The starting design was a 65-residue minibinder, two helices joined by a loop, set against a restriction endonuclease from Moraxella lacunata, or possibly one domain of it.

Target sequence: MFMDCSKTKQDFENFVENHLGADKLKQLKNIHRGGINNLKGAQYEQYYLLFKTFEIANNATLDLSKQYLETQVYGFVDDIAYIDKQNNIKYSYQAKNSNGQTADWNNEQEQRFLQQRKIDLDFFGFSDSYCYLLVSDISKADINKTKITHTNFTCEFFPCYTKVVDLLGHKPFKEYIYNLIEPNATLD

Starting design: MDEEKLKMLAVIISIVEDVVDRLKEKRENSIGANPDRVIEWLESILAELKEDAEEVEEELEEEEE

Here is the predicted structure of the unmutated complex.
């Protein structure tokens, strides 16, 4: 289990090299370094993290003491991870705050998702693993969804807000807030 | 108008503060991840939320004047 601390960073790197190859280990390290250096994308990811926090809190079936959020993960899909230890499922998110080609679904992105799923299942021992391409343009999200064929992968639209108060204009987020304040309230 | 927004911001602030407090009490090792980074991000969001709430309060005071 990922959270039992019996596995080390070196064990993980050895698994990647032995099962995916030295070029994939090099790619993994480059992804992690690139994530550390990307300060421009942090706000988009931070706002999604906030949204995700409230989405998880709104799910009455979840034991919140067994739900974990992580950022800048050492992995192939590294921006945000949500770990549901109750059901032993990992969700990974790659954020692309762009309407251009960098937000396009392509073979490189698919390979990163496949590699992330392999390490989640075979090294970390999750029962299942999902990967999301998170994009800030709704037309891009729609196009990407038509190209993604793997049942565990998809593309999600999340708007690029410039102030946190503007998230109150995001209907699902507003619904989550109302449910925590007034459980019997209905949203217009 | 802005009174509902202020109330919603106050609730969000309260919940995020509680989440941050729980994360600080509950820390676990994770490979390649930094649990303190999530705490850092949420504290940055808290500062932003409080600034936004101050702006809404100032707008309400101007309307009353």

All structures and binding changes here came from computational prediction, and none was measured in the lab.

The binder's first helix laid Met8, Val11, Ile12 and Ile15 along a hydrophobic target surface that included Phe54, Ile177, Leu180 and Ile181. From the loop, Ser30 hydrogen-bonded to target Glu70. The second helix rested Trp41 and Ile45 around target Gln46, Leu49 and Leu50, while Arg37, Glu48, Asp52 and Glu55 supplied polar contacts.

## Candidate 1: Ile15Val

In the binder's first helix, Ile15 lay against target Phe54 and Leu180. Shortening it to valine raised predicted affinity, and this candidate became the running best. Val15 kept only Phe54, while binder Val11 gained target Ile177. The smaller side chain may have let the helix settle more closely.

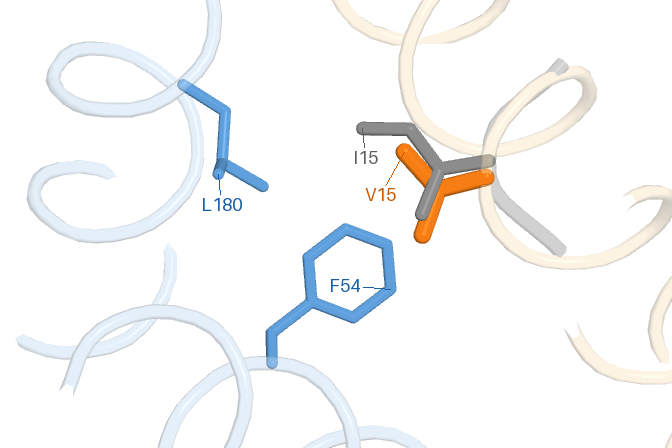
Ile15Val beside target Phe54 and Leu180, with the old side chain gray, the new one orange and target residues blue. These views use one predicted model apiece and draw its polar contacts as dashes; a bond that most other predictions lack is treated as absent in the text.

## Candidate 2: Glu48Leu

Glu48, in the binder's second helix, hydrogen-bonded to target Tyr47 and touched Val164. With leucine there, the candidate ranked far lower. No reliable binding arrangement emerged, so the reason was uncertain, although leucine's side chain could not have supplied that hydrogen bond.

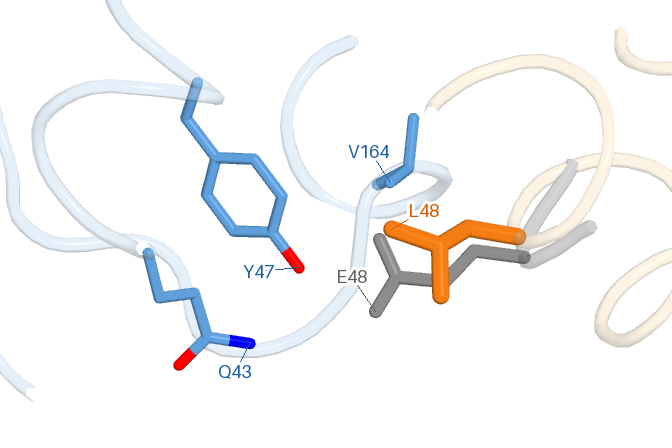
Glu48Leu with target Gln43, Tyr47 and Val164.

## Candidate 3: Gly32Asp

The backbone of binder loop residue Gly32 hydrogen-bonded to target His32. Aspartate was computed to be unfavorable. It met target Cys5 instead, and neighboring Ile31 lost target Met3 and Lys9. The loop may have depended on a backbone shape that glycine adopts more easily.

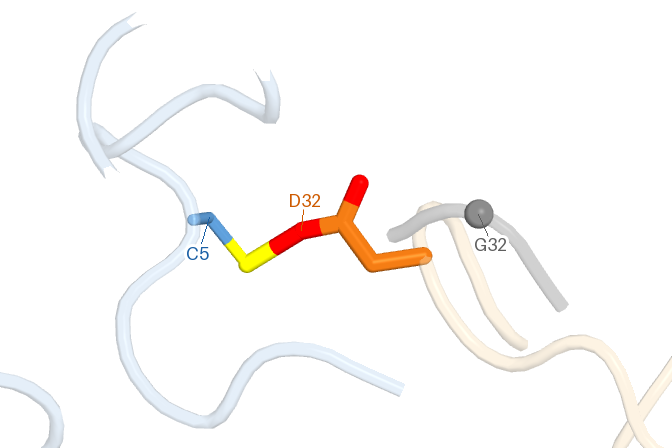
Gly32Asp near target Cys5, with the old binder overlaid on the new pose.

## Candidate 4: Val11Met

Val11 of the binder's first helix nestled against target Ile177 and Ile181. Predicted affinity fell sharply with methionine, even though it kept both contacts and added target Leu180. The loop lost contacts with target Met1 and Lys9, suggesting that the longer side chain shifted the binder.

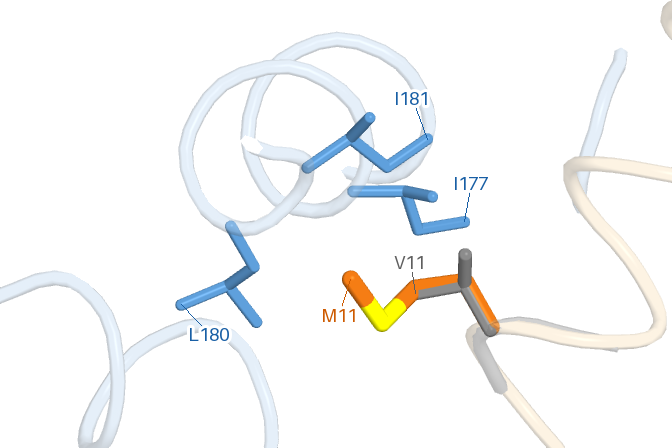
Val11Met with target Ile177, Leu180 and Ile181.

## Candidate 5: Glu28Phe

In the binder's loop, Glu28 only grazed target Met1. The phenylalanine candidate ranked lower. Its ring reached target Phe2 and Tyr68, but binder Glu4 and Lys5 lost target Tyr178 and Val165, respectively. New packing at one end may have cost the fit at the other.

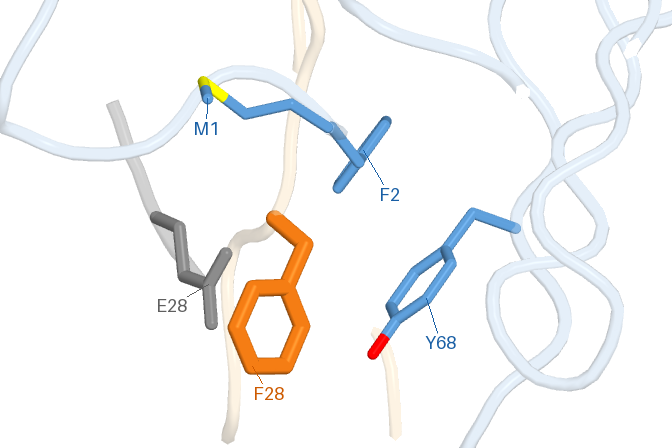
Glu28Phe with target Met1, Phe2 and Tyr68.

## Candidate 6: Ala33Val

Ala33, another binder loop residue, made glancing contact with target Gln72. Valine left predicted affinity about the same and was not kept. It touched target Met3 and Tyr68, but binder Ser30 and Ile31 lost contacts, so the gains and losses perhaps canceled.

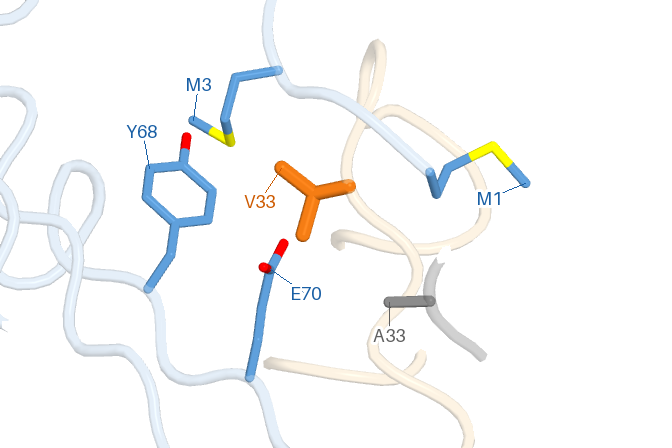
Ala33Val near target Met1, Met3, Tyr68 and Glu70, with the old binder overlaid on the new pose.

## Candidate 7: Ile31Phe

From the binder's loop, Ile31 reached target Met3, Lys9, Phe12 and Phe124. Phenylalanine was computed to be roughly neutral, so isoleucine stayed. The ring exchanged target Met3 for Thr8 and Phe123, suggesting a patch that accommodated either hydrophobic shape.

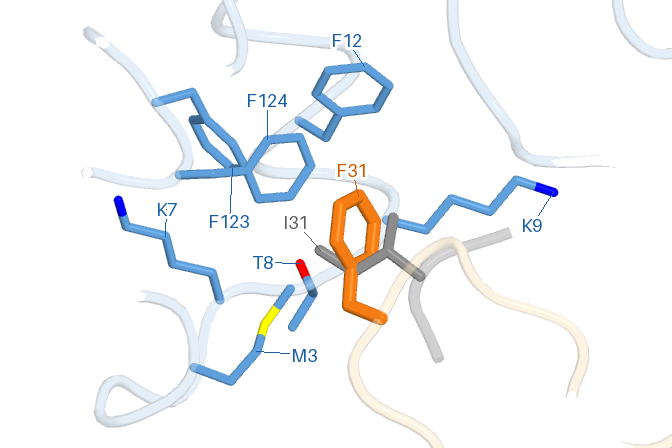
Ile31Phe with target Met3, Lys7, Thr8, Lys9, Phe12, Phe123 and Phe124.

## Candidate 8: Leu42Tyr

Leu42, in the binder's second helix, leaned on target Leu49. Tyrosine brought a large rise in predicted affinity and joined Val15 in the running best. It retained Leu49 and both touched and hydrogen-bonded to target Thr53. The ring probably preserved hydrophobic packing while carrying a hydroxyl to a polar partner.

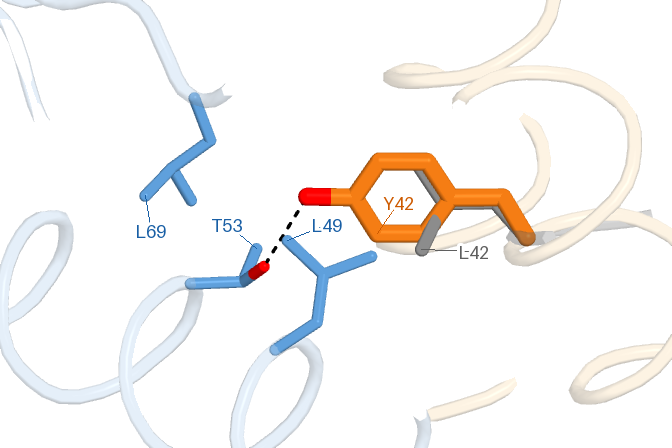
Leu42Tyr with target Leu49, Thr53 and Leu69.

## Candidate 9: Met8Leu

Met8 of the binder's first helix sat among target Leu168, Lys174 and Ile177. The leucine candidate ranked about level and was set aside. Leucine held those contacts and added target Tyr178, so either nonpolar side chain apparently filled the site adequately.

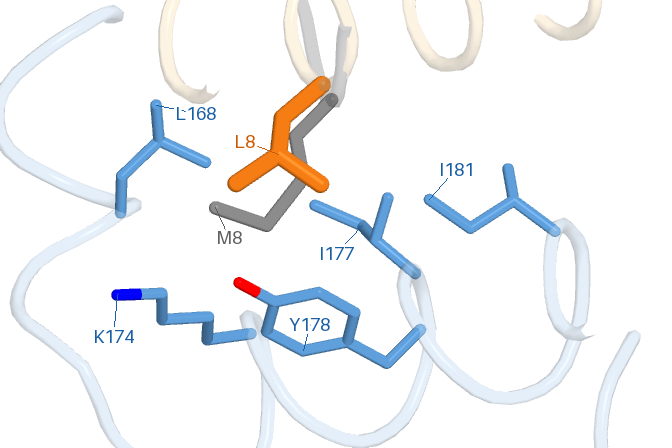
Met8Leu with target Leu168, Lys174, Ile177, Tyr178 and Ile181.

## Candidate 10: Lys5Thr + Asn29Ala

Binder Lys5, in the first helix, contacted target Val165, while loop residue Asn29 skimmed target Met1, Phe2 and Glu70. Together the substitutions were computed to be favorable, and both entered the running best. Neither new side chain made much contact, but binder Met1 reached target Val165, and the backbone of binder Gly32 hydrogen-bonded to target His32. The benefit may have been indirect, and neither substitution could be credited alone.

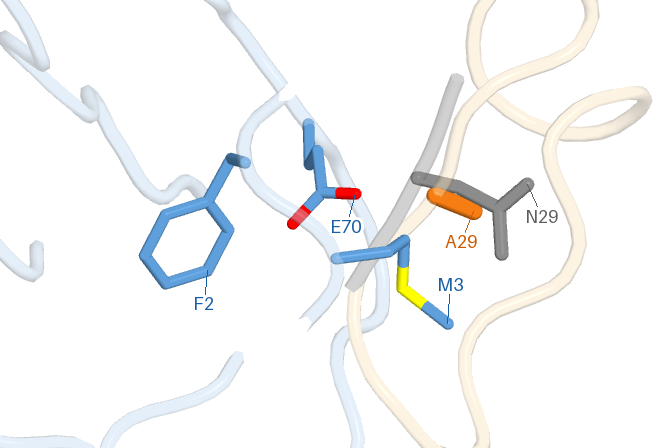
Asn29Ala with target Phe2, Met3 and Glu70.

## Candidate 11: Glu55Arg

Glu55, in the binder's second helix, formed a salt bridge with target Lys163. Predicted affinity hardly moved with arginine, and glutamate was retained. The substitution put two positive charges close together, perhaps tolerated because water screened them.

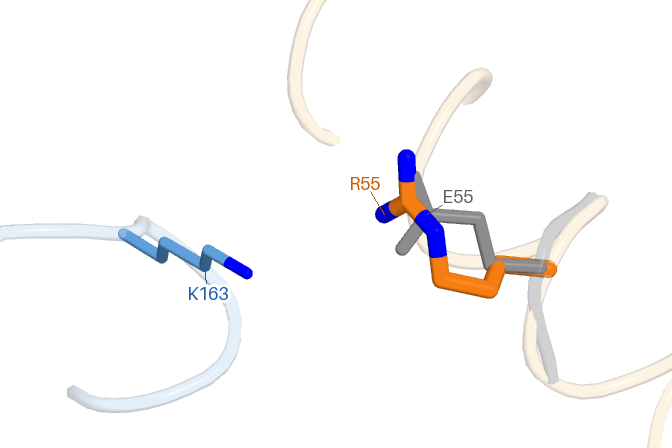
Glu55Arg with target Lys163.

## Candidate 12: Arg37Gln

Early in the binder's second helix, Arg37 lay against target Gln72 and hydrogen-bonded to it. Glutamine ranked about the same and was not adopted. It lost the bond but touched target Leu39 and Gln72, suggesting that the bond was dispensable.

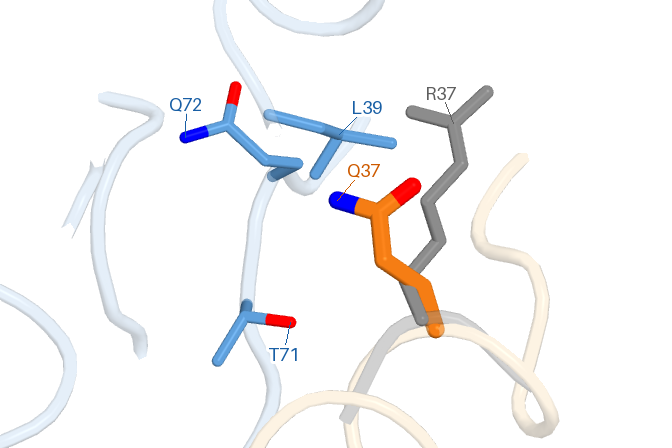
Arg37Gln with target Leu39, Thr71 and Gln72.

## Candidate 13: Ile45Val

Ile45 of the binder's second helix rested on target Gln46 and Leu50. Trimming it to valine was computed to make little difference, leaving the running best unchanged. Both contacts survived, so the extra carbon seemed to contribute little.

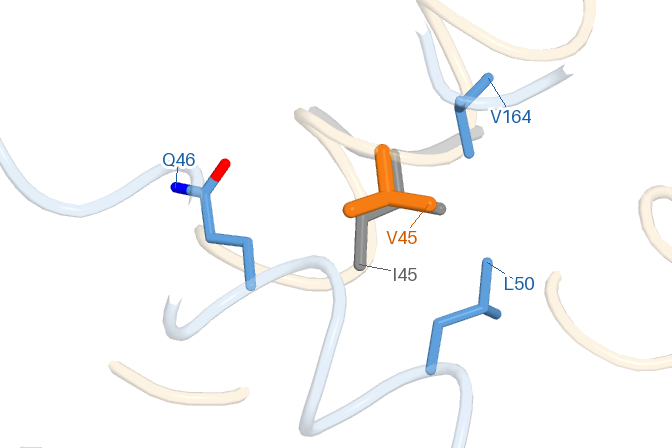
Ile45Val with target Gln46, Leu50 and Val164.

## Candidate 14: Lys7Ser + Tyr42Lys

Binder Lys7, in the first helix, touched target Ile181, and Tyr42, in the second, engaged target Leu49 and Thr53. Predicted affinity fell steeply with the pair. Neither new residue held a consistent target contact, and binder Val38 lost target Leu49 and Thr71. Given candidate 8, losing tyrosine was a plausible cause, though the substitutions were not separated.

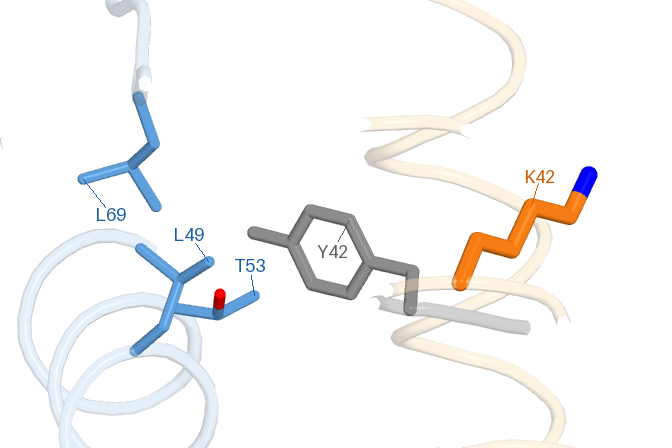
Tyr42Lys with target Leu49, Thr53 and Leu69.

## Candidate 15: Arg37Met

Binder Arg37, still hydrogen-bonded to target Gln72, was changed to methionine. The candidate ranked alongside the running best without replacing it. Like glutamine, methionine touched target Leu39 and Gln72 without the bond, so packing alone appeared sufficient here.

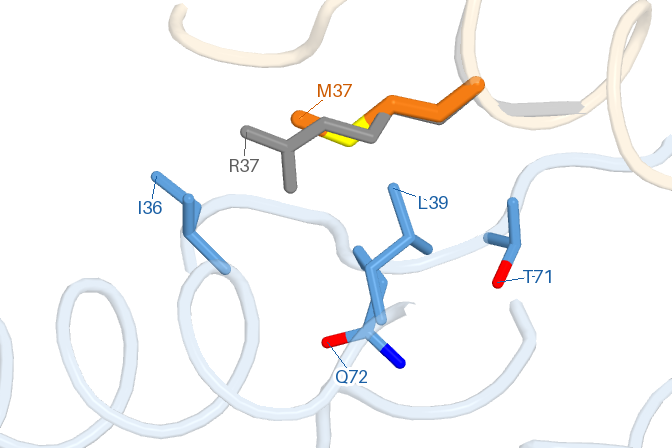
Arg37Met with target Ile36, Leu39, Thr71 and Gln72.

## Candidate 16: Lys7Phe + Glu48Thr

Binder Lys7 contacted target Ile181, while binder Glu48 touched target Tyr47 and Val164, hydrogen-bonding to the former. The pair was computed to be unfavorable. Phe7 kept Ile181, but Thr48 kept only Val164. Losing Tyr47 would fit the result for Glu48Leu, although an effect of Phe7 could not be excluded.

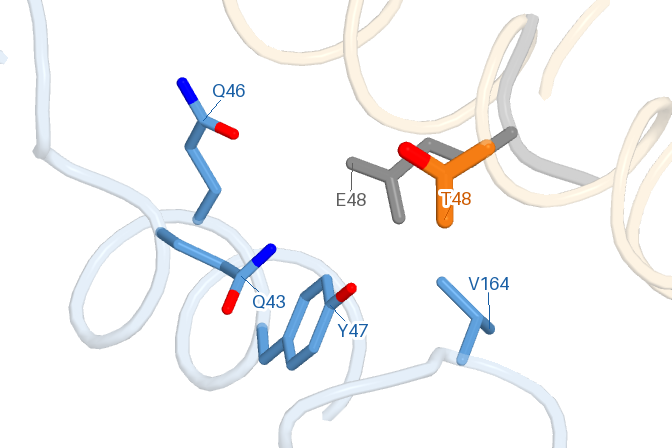
Glu48Thr with target Gln43, Gln46, Tyr47 and Val164.

## Candidate 17: Glu28Gln

Binder loop residue Glu28 now lightly brushed target Met1, Tyr68 and Glu70. Predicted affinity was essentially unchanged with glutamine, which was not carried forward. It touched target Phe2, as phenylalanine had, and again that contact brought no evident advantage.

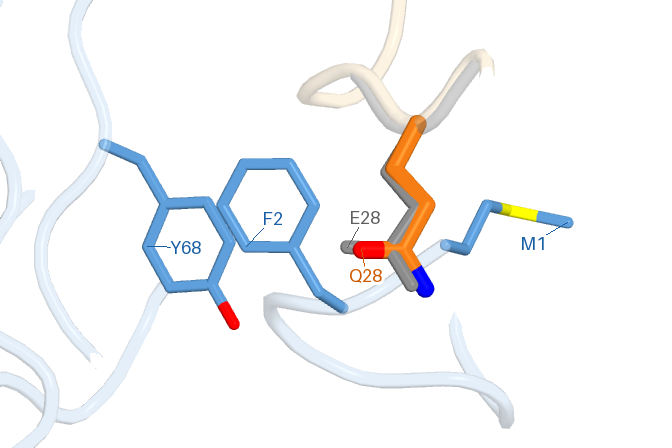
Glu28Gln with target Met1, Phe2 and Tyr68.

## The final design and what the predictions favored

The overall best was candidate 10, which carried Lys5Thr + Ile15Val + Asn29Ala + Leu42Tyr. It ranked far higher than the starting design, and its interface was predicted with confidence.

Final design: MDEETLKMLAVIISVVEDVVDRLKEKREASIGANPDRVIEWYESILAELKEDAEEVEEELEEEEE

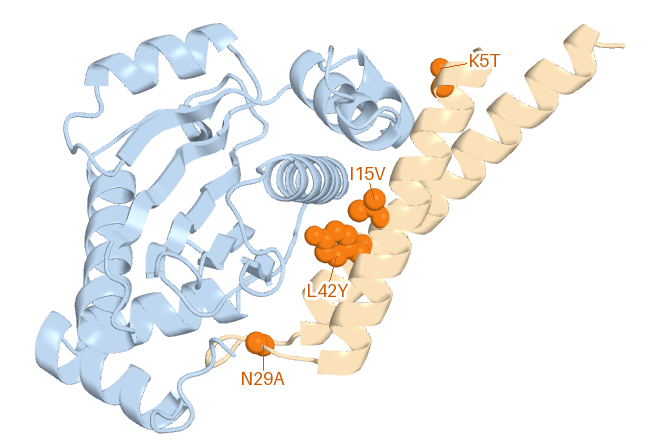
The whole final complex, with the target pale blue, the binder pale orange and side chains that differ from the start as orange spheres.

On the binder's first helix, the predictions favored a nonpolar face, with Met8, Val11, Ile12 and Val15 covering the target surface around Phe54, Ile177 and Ile181. Compact valine was preferred at positions 11 and 15, whereas position 8 accepted methionine or leucine.

On the second helix, they favored tyrosine at 42, reaching target Leu49 and Thr53, and glutamate at 48, hydrogen-bonding to target Tyr47. Binder Trp41 made broad contact but, like Ile12, was never varied. Positions 37, 45 and 55 tolerated the substitutions tried. In the loop, glycine was preferred at 32, and either isoleucine or phenylalanine served at 31. Thr5 and Ala29 were supported only as a pair.

The predictions argued against methionine at binder position 11, phenylalanine at 28, aspartate at 32, and giving up the hydrogen-bonding side chains at 42 and 48. Added bulk was favored where it combined packing with a polar partner, while extra contacts alone often left predicted affinity level or lower.